Client: What are the two sequences?

Consultant: The target is a mannose-specific lectin from the Amaryllidoideae: DNILYSGETLSPGEFLNNGRYVFIMQEDCNLVLYDVDKPIWATNTGGLDRRCHLSMQSDGNLVVYSPRNNPIWASNTGGENGNYVCVLQKDRNVVIYGTARWATGTNIH

The starting binder is a nanobody, numbered sequentially rather than by an antibody scheme: QVQLQESGGGLVQAGGSLRLSCAASGTDLRLYAAGWYRQAPGKEREFVATIKFPGYTEYADSVKGRFTISRDNAKNTVYLQMNSLKPEDTAVYYCAVRSMTRSRKEYWGQGTQVTVSS

Modelled complex:
Amino acid sequence: DNILYSGETLSPGEFLNNGRYVFIMQEDCNLVLYDVDKPIWATNTGGLDRRCHLSMQSDGNLVVYSPRNNPIWASNTGGENGNYVCVLQKDRNVVIYGTARWATGTNIH
Amino acid sequence: QVQLQESGGGLVQAGGSLRLSCAASGTDLRLYAAGWYRQAPGKEREFVATIKFPGYTEYADSVKGRFTISRDNAKNTVYLQMNSLKPEDTAVYYCAVRSMTRSRKEYWGQGTQVTVSS
């Protein structure tokens, strides 16, 4: 489970995983990418609040919110409303994608 | 296809120790909150201990300082070291795992009996 779709969240302690890699919304409000047990990247927001959640927003912004919905950290990638995905990739990168390259055109309303 | 197999239960005198094991197959335990629960006859199942990524632990107040949960990722096994056992620790002990992904799938073992005599 390596994809967070726009409109979805990671609750405190939840994560995306891809093999040995874990991208976790920690209960201390730090957002951390681990390779097994080694932290590779973090927002360094641990201790600023507790039990934050991570939101992949429909505006393309990836945001760590406090329980009271105050923004703690953001990717600062907000823009047009659309469909976005946050992907923990096999190459260990975490990437937000938004541009469609092809569709069947079969969507329903 | 996730299967959990508990072992290590038995009869022990008060003050003694036991080590419970829970071996998992069909999944990677690292991705789960793994824990132990217990149920005495006529009582509701109660939380004992849990371990979750990257190594955070939590214990019921009744067992703090006496029980230690640990995990061996290479063996895909979670352990419960139970020291200073008391007759009130007598119960069937269940291993359970819950996915820490958004699926939140949960699996339970069949249980292992622990009996502490006075």
């Amino acid at each position: 489970d390596n994809i967070l779709y726009s409109g979805e969240t990671l609750s405190p302690g939840e994560f995306l995983n891809n093999g040995r890699y874990v991208f976790i919304m920690q209960e201390d409000c730090n957002l951390v990418l681990y390779d097994v047990d080694k932290p590779i990247w973090a927002t360094n927001t641990g201790g600023l609040d507790r039990r934050c959640h991570l939101s992949m927003q429909s505006d393309g912004n990836l945001v760590v919110y406090s329980p009271r919905n105050n923004p703690i950290w953001a990717s600062n990638t907000g823009g047009e409303n659309g469909n976005y995905v946050c992907v923990l990739q096999k190459d260990r990168n975490v990437v937000i994608y938004g541009t469609a390259r092809w569709a069947t055109g079969t969507n329903i309303h | 296809q996730v299967q959990l197999q508990e072992s290590g239960g038995g009869l022990v005198q008060a003050g003694g120790s036991l080590r419970l094991s829970c071996a998992a197959s069909g999944t990677d335990l690292r991705l789960y909150a793994a824990g132990w629960y217990r149920q005495a006859p006529g009582k509701e199942r109660e939380f004992v201990a849990t371990i979750k990524f990257p190594g955070y632990t939590e214990y019921a107040d009744s067992v703090k300082g006496r029980f230690t949960i640990s995990r061996d990722n290479a063996k895909n096994t979670v352990y419960l070291q139970m020291n200073s056992l008391k007759p009130e620790d007598t119960a069937v002990y269940y291993c359970a795992v819950r996915s820490m992904t958004r699926s939140r799938k949960e699996y339970w073992g069949q249980g292992t009996q622990v009996t502490v005599s006075s």

Client: Where does it sit?

Consultant: Its CDR3, including M100 to R104, lies along the lectin's N-terminal stretch, from D1 to F15. CDR1 meets the lectin's F15 and N17, while CDR2 reaches its V22, I24, Y34 and E27. All structures and binding outcomes here are computer predictions, not measurements. Each variant is compared with the reference, the best design so far.

Client: What does S103G/R104W do in CDR3?

Consultant: Predicted binding is reduced. Binder R104 hydrogen-bonds to the lectin's S11 and pairs with its E14, while S103 only grazes its D1. The variant has no reliable placement, and either tryptophan's bulk or glycine's flexibility could be responsible.

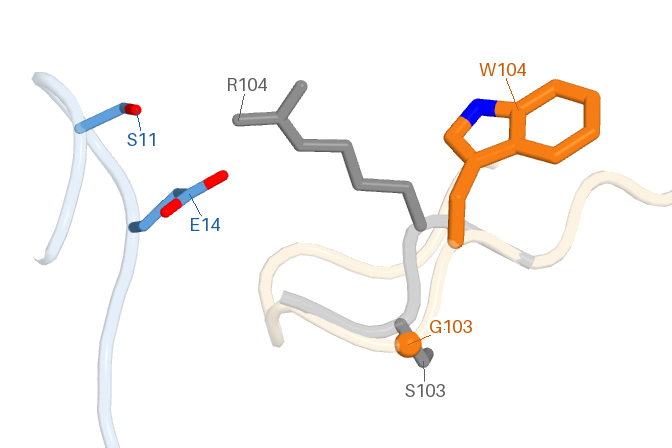
S103G/R104W near target S11 and E14, with old side chains gray, new ones orange and target residues blue. Here and below, any dashes link polar atoms that lie close in one sampled model; some don't hold up in repeat predictions, and the text doesn't count them.

Client: And R104S alone?

Consultant: Predicted binding is essentially unchanged. Serine gives up the bonds to the lectin's S11 and E14, merely brushing the latter, so they seem dispensable. Losing them probably does not explain the previous result.

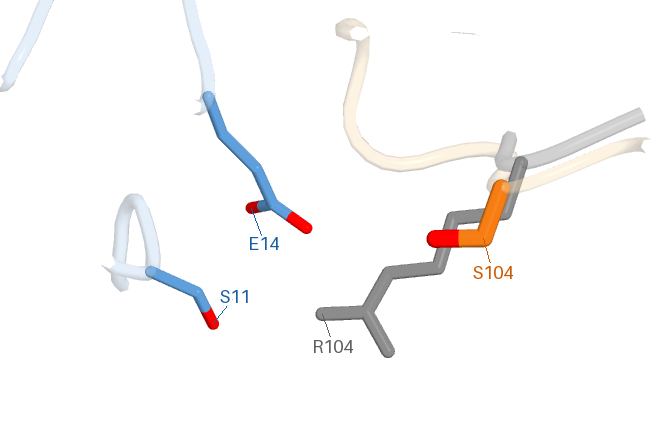
R104S beside target S11 and E14.

Client: What about P54L in CDR2?

Consultant: Predicted binding is greatly improved. Proline hardly reaches the lectin's Y34, whereas leucine rests against both Y34 and D37. CDR3 also gains contacts with the target's D1, T9 and E14, suggesting that filling this spot seats the whole binder better. This becomes the reference.

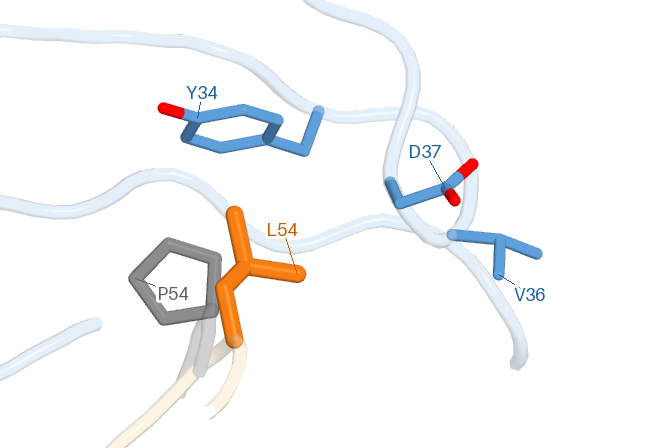
P54L with target Y34, V36 and D37.

Client: How does T101Q fare in CDR3?

Consultant: It sharply reduces predicted binding. Threonine fits against the lectin's D1 and F15. Glutamine still touches F15 and bonds to D1's backbone, but binder R102 and R104 lose hydrogen bonds to the target's D1 and T9. The longer side chain may displace the loop.

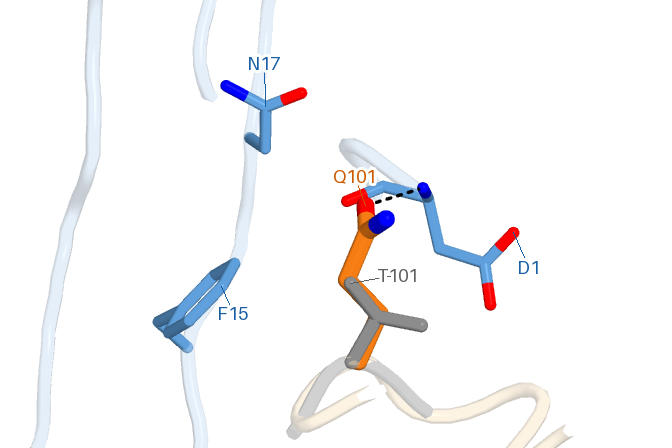
T101Q among target D1, F15 and N17.

Client: And E58D in CDR2?

Consultant: Predicted binding stays about level. Glutamate sits near the lectin's similarly charged E27, and the shorter aspartate makes no lasting contact. Any repulsion there appears minor, and E58 stays.

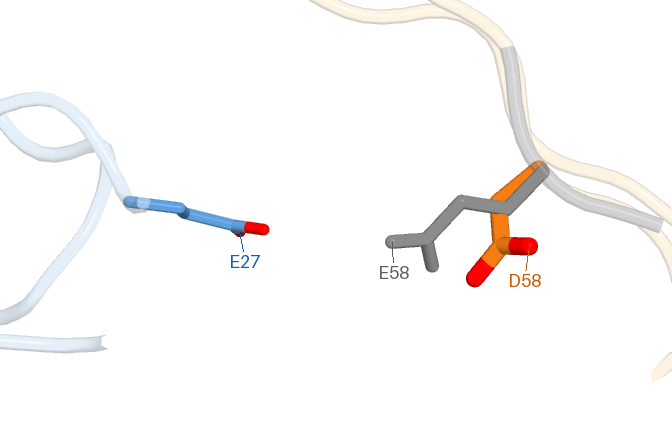
E58D near target E27.

Client: What happens with R98G in CDR3?

Consultant: Predicted binding is heavily reduced, and the model cannot settle on a complex. This arginine has no persistent contact with the lectin, so contacts offer no explanation. It may support the shape of CDR3.

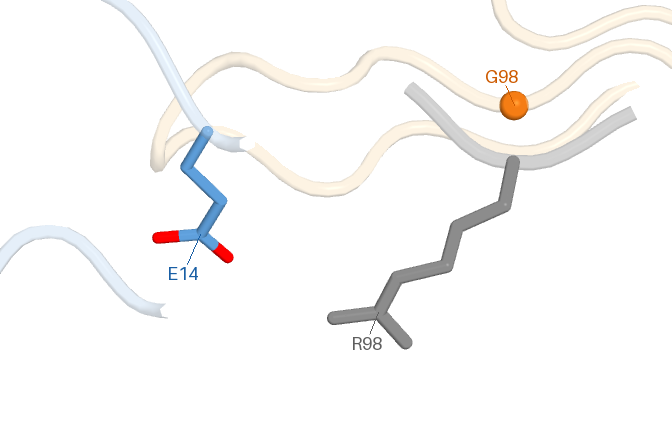
R98G with target E14.

Client: And R102F, further along that loop?

Consultant: That brings a large reduction in predicted binding. Arginine lies against the lectin's D1, E8 and L10 and forms a salt bridge with E8. Phenylalanine lies against D1, I3 and L16 instead. Neighboring binder residues gain hydrogen bonds, but these apparently cannot replace the charge pairing.

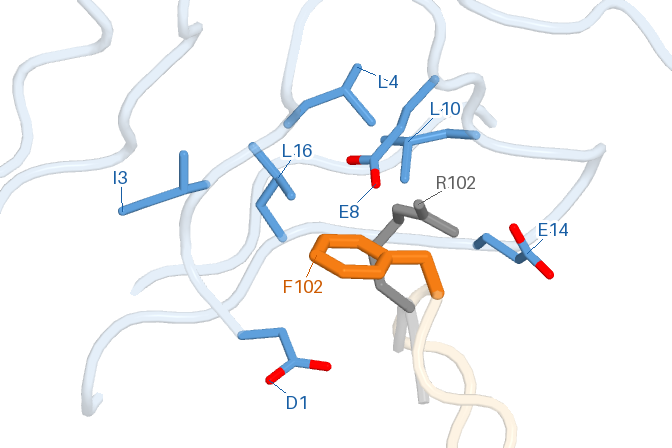
R102F amid target D1, I3, L4, E8, L10, E14 and L16.

Client: What does M100S do in CDR3?

Consultant: Predicted binding is much reduced, with no dependable docking. Methionine covers the lectin's G13, E14 and F15, and its backbone bonds to that of F15. Serine could make the same backbone bond, so the missing side-chain length is the likelier problem.

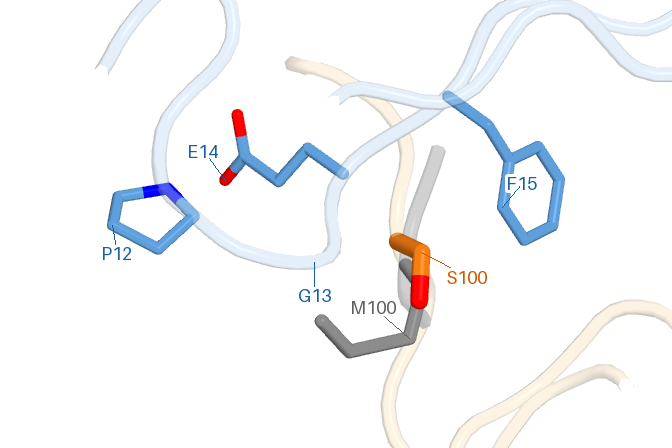
M100S along target P12, G13, E14 and F15.

Client: How about K52R/L54P in CDR2?

Consultant: The pair greatly reduces predicted binding. Arginine keeps lysine's salt bridge to the lectin's E27, but proline trades leucine's packing on Y34 and D37 for glancing contact with Q26 and Y34. Undoing P54L could account for the loss, leaving arginine's own effect uncertain.

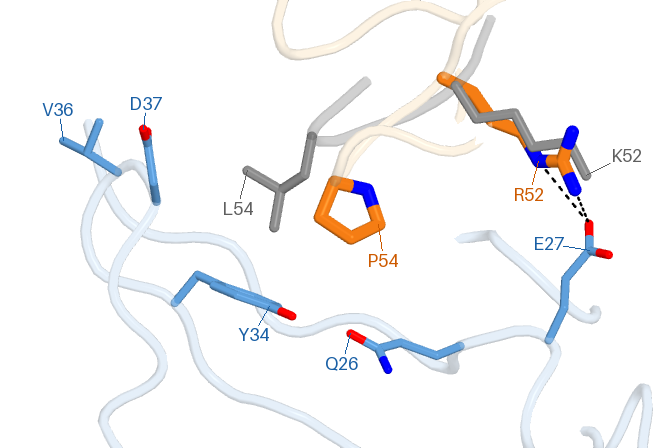
K52R/L54P with target Q26, E27, Y34, V36 and D37.

Client: And L31T in CDR1?

Consultant: Predicted binding is improved, and L31T is carried forward. Leucine touches the lectin's F15 and N17, threonine only F15. Binder R30 also loses a hydrogen bond to the target's G19, and M100 loses contact with its G13 and E14. These losses do not explain the gain, though a smaller residue may fit more easily.

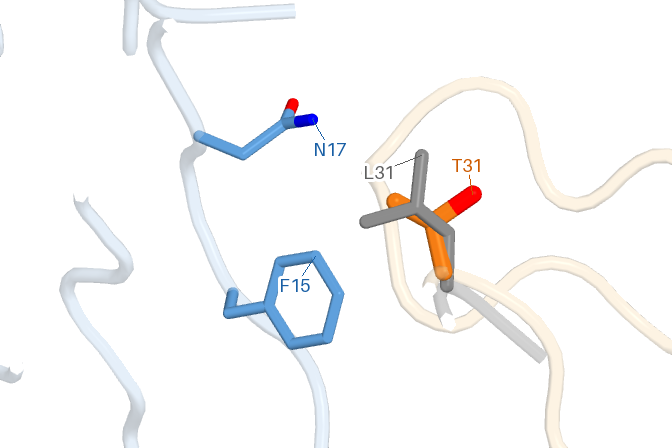
L31T beside target F15 and N17.

Client: What comes of R30T/M100Q?

Consultant: It improves predicted binding and becomes the reference. CDR1 position 30 has no stable contact before or after. Glutamine keeps methionine's packing and backbone bond with the lectin's F15, and its length and polar tip allow a hydrogen bond to the backbone of G13. That is a plausible source of the gain, but neither replacement appears alone.

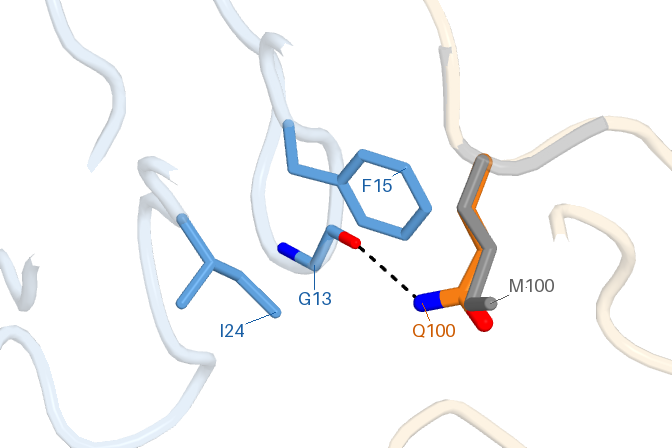
M100Q with target G13, F15 and I24.

Client: What about T101H?

Consultant: Predicted binding is strongly reduced, and the binder's position becomes uncertain. In the reference, threonine hydrogen-bonds to the lectin's D1 and nestles against D1 and F15. Histidine, like glutamine, is probably too large for the space.

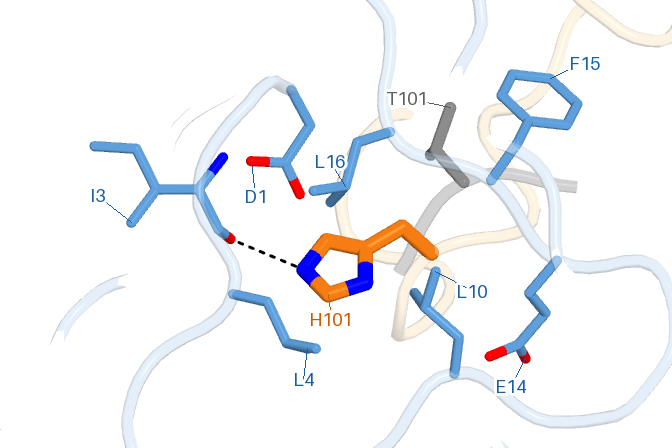
T101H among target D1, I3, L4, L10, E14, F15 and L16.

Client: And F53I/R98E, spanning CDR2 and CDR3?

Consultant: Together they reduce predicted binding severely, leaving no convincing complex. Binder F53 covers a hydrophobic patch of the lectin's F15, V22, I24 and Y34, which isoleucine may fill poorly. But position 98 has already proved sensitive without a lasting target contact, so either replacement could be responsible.

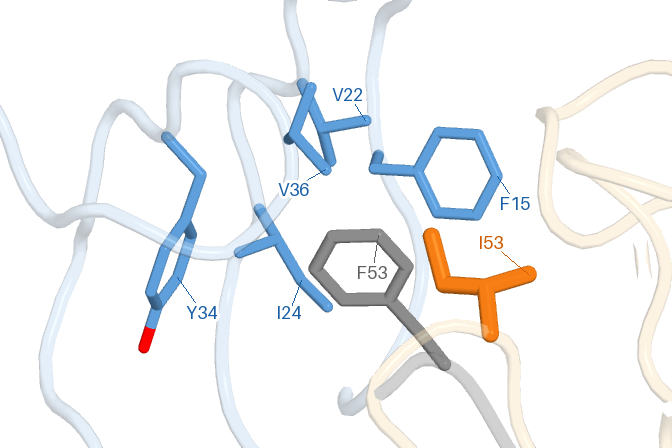
F53I facing target F15, V22, I24, Y34 and V36.

Client: How does K52V/L54I do?

Consultant: Predicted binding is far reduced, without a trustworthy arrangement. Valine cannot make lysine's salt bridge to the lectin's E27, and isoleucine, branching nearer the backbone, may not match leucine's fit on Y34 and D37. Their effects cannot be separated.

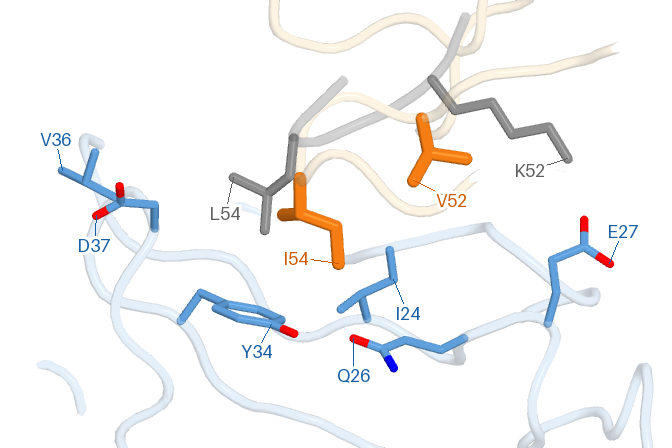
K52V/L54I with target I24, Q26, E27, Y34, V36 and D37.

Client: And F53D/T101S?

Consultant: There is a steep reduction in predicted binding, and no clear binding mode. Aspartate would put a charge on the lectin's hydrophobic patch, while serine lacks the methyl group that may help threonine pack on the target's D1 and F15. Both could contribute.

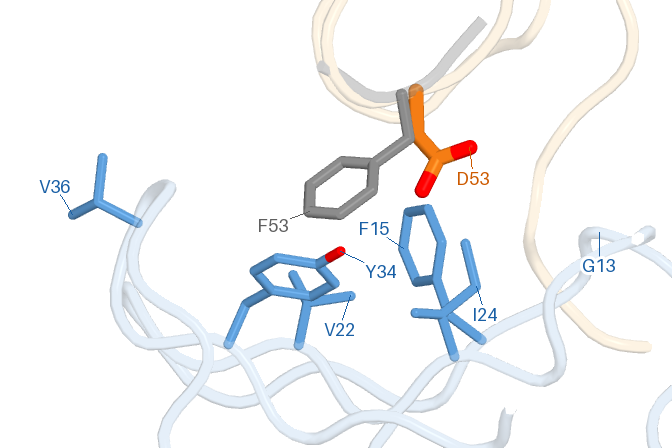
F53D, overlaid on the reference's pose, with target G13, F15, V22, I24, Y34 and V36.

Client: What about F53N/R102L?

Consultant: Predicted binding is reduced drastically, and the model finds no secure fit. Asparagine is small and polar for the patch under binder F53. Leucine cannot reproduce arginine's salt bridge with the lectin's E8, or a side-chain bond to its T9 backbone. Either might suffice.

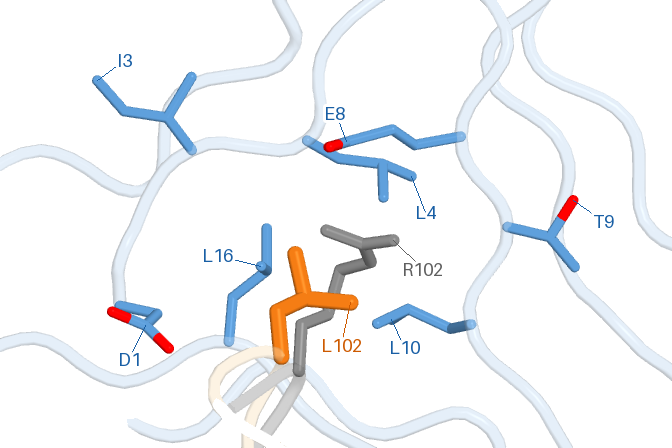
R102L among target D1, I3, L4, E8, T9, L10 and L16.

Client: And R102K?

Consultant: Predicted binding is about the same, so arginine stays. Lysine keeps the salt bridge to the lectin's E8, adds one to D1, bonds to the backbone of I3 rather than T9, and lies along L4, L10 and L16. Binder T101 loses its bond to D1. A long, positive side chain seems to matter more than its exact partners.

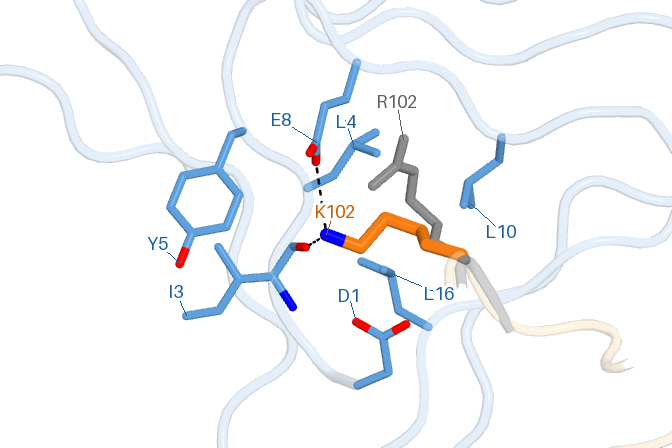
R102K amid target D1, I3, L4, Y5, E8, L10 and L16.

Client: What does T31S do?

Consultant: It leaves predicted binding effectively unchanged. Serine touches the lectin's F15 as threonine does, so the methyl group seems unimportant here. The reference keeps T31.

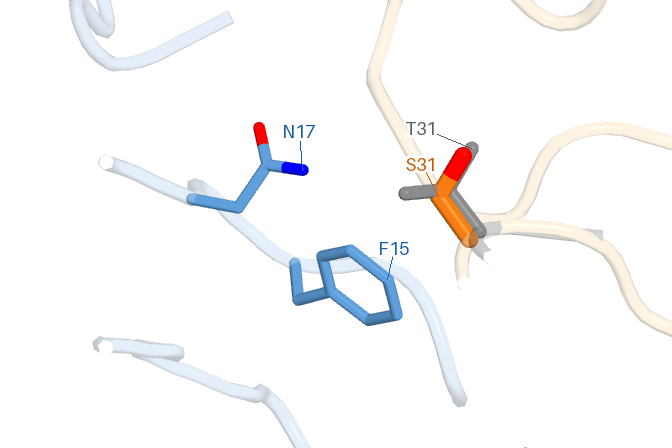
T31S beside target F15 and N17.

Client: And F53L?

Consultant: Predicted binding is greatly reduced, with no well-defined complex. This isolates position 53, and even a hydrophobic substitute falls short. The broad aromatic ring is probably needed to span the lectin's F15, V22, I24 and Y34.

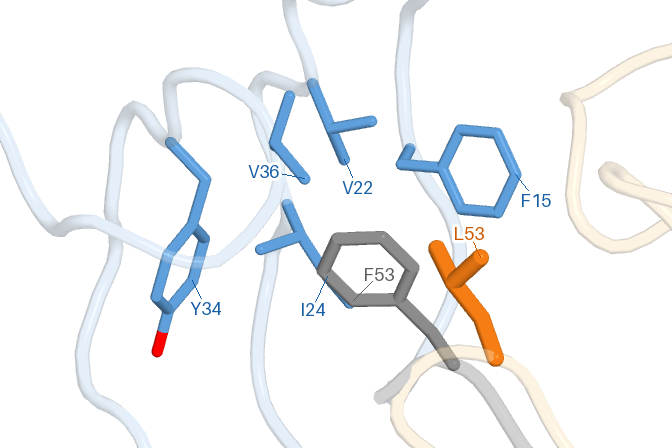
F53L facing target F15, V22, I24, Y34 and V36.

Client: Which design is best overall?

Consultant: The one carrying R30T/L31T/P54L/M100Q, with a confidently modelled interface and predicted binding greatly improved over the start: QVQLQESGGGLVQAGGSLRLSCAASGTDLTTYAAGWYRQAPGKEREFVATIKFLGYTEYADSVKGRFTISRDNAKNTVYLQMNSLKPEDTAVYYCAVRSQTRSRKEYWGQGTQVTVSS

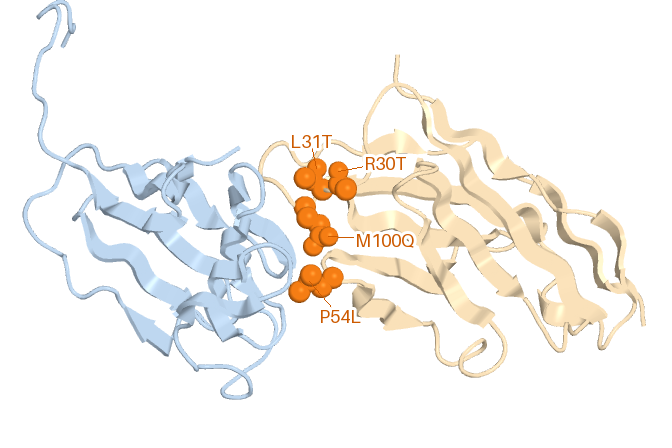
The final complex, with the target pale blue, the binder pale orange and side chains differing from the start as orange spheres.

Client: So what does this lectin want from a binder?

Consultant: In CDR2, the predictions favor phenylalanine at 53 over the target's hydrophobic patch and leucine at 54 against its Y34 and D37. A positive residue at 52 pairs with its E27, though that need is not isolated.

In CDR3, they favor a long side chain at 100 along the target's G13 and F15, preferably glutamine as it appears with T30. Position 101 suits compact threonine beside the target's D1, and 102 suits arginine or lysine reaching its E8. Binder R98 is worth keeping despite lacking steady contact. In CDR1, position 31 suits a small residue against the target's F15.

They disfavor losing the ring at 53, proline at 54, glycine at 98, serine at 100, larger residues at 101 and an uncharged side chain at 102. Aspartate at 58 and serine at 104 make little predicted difference.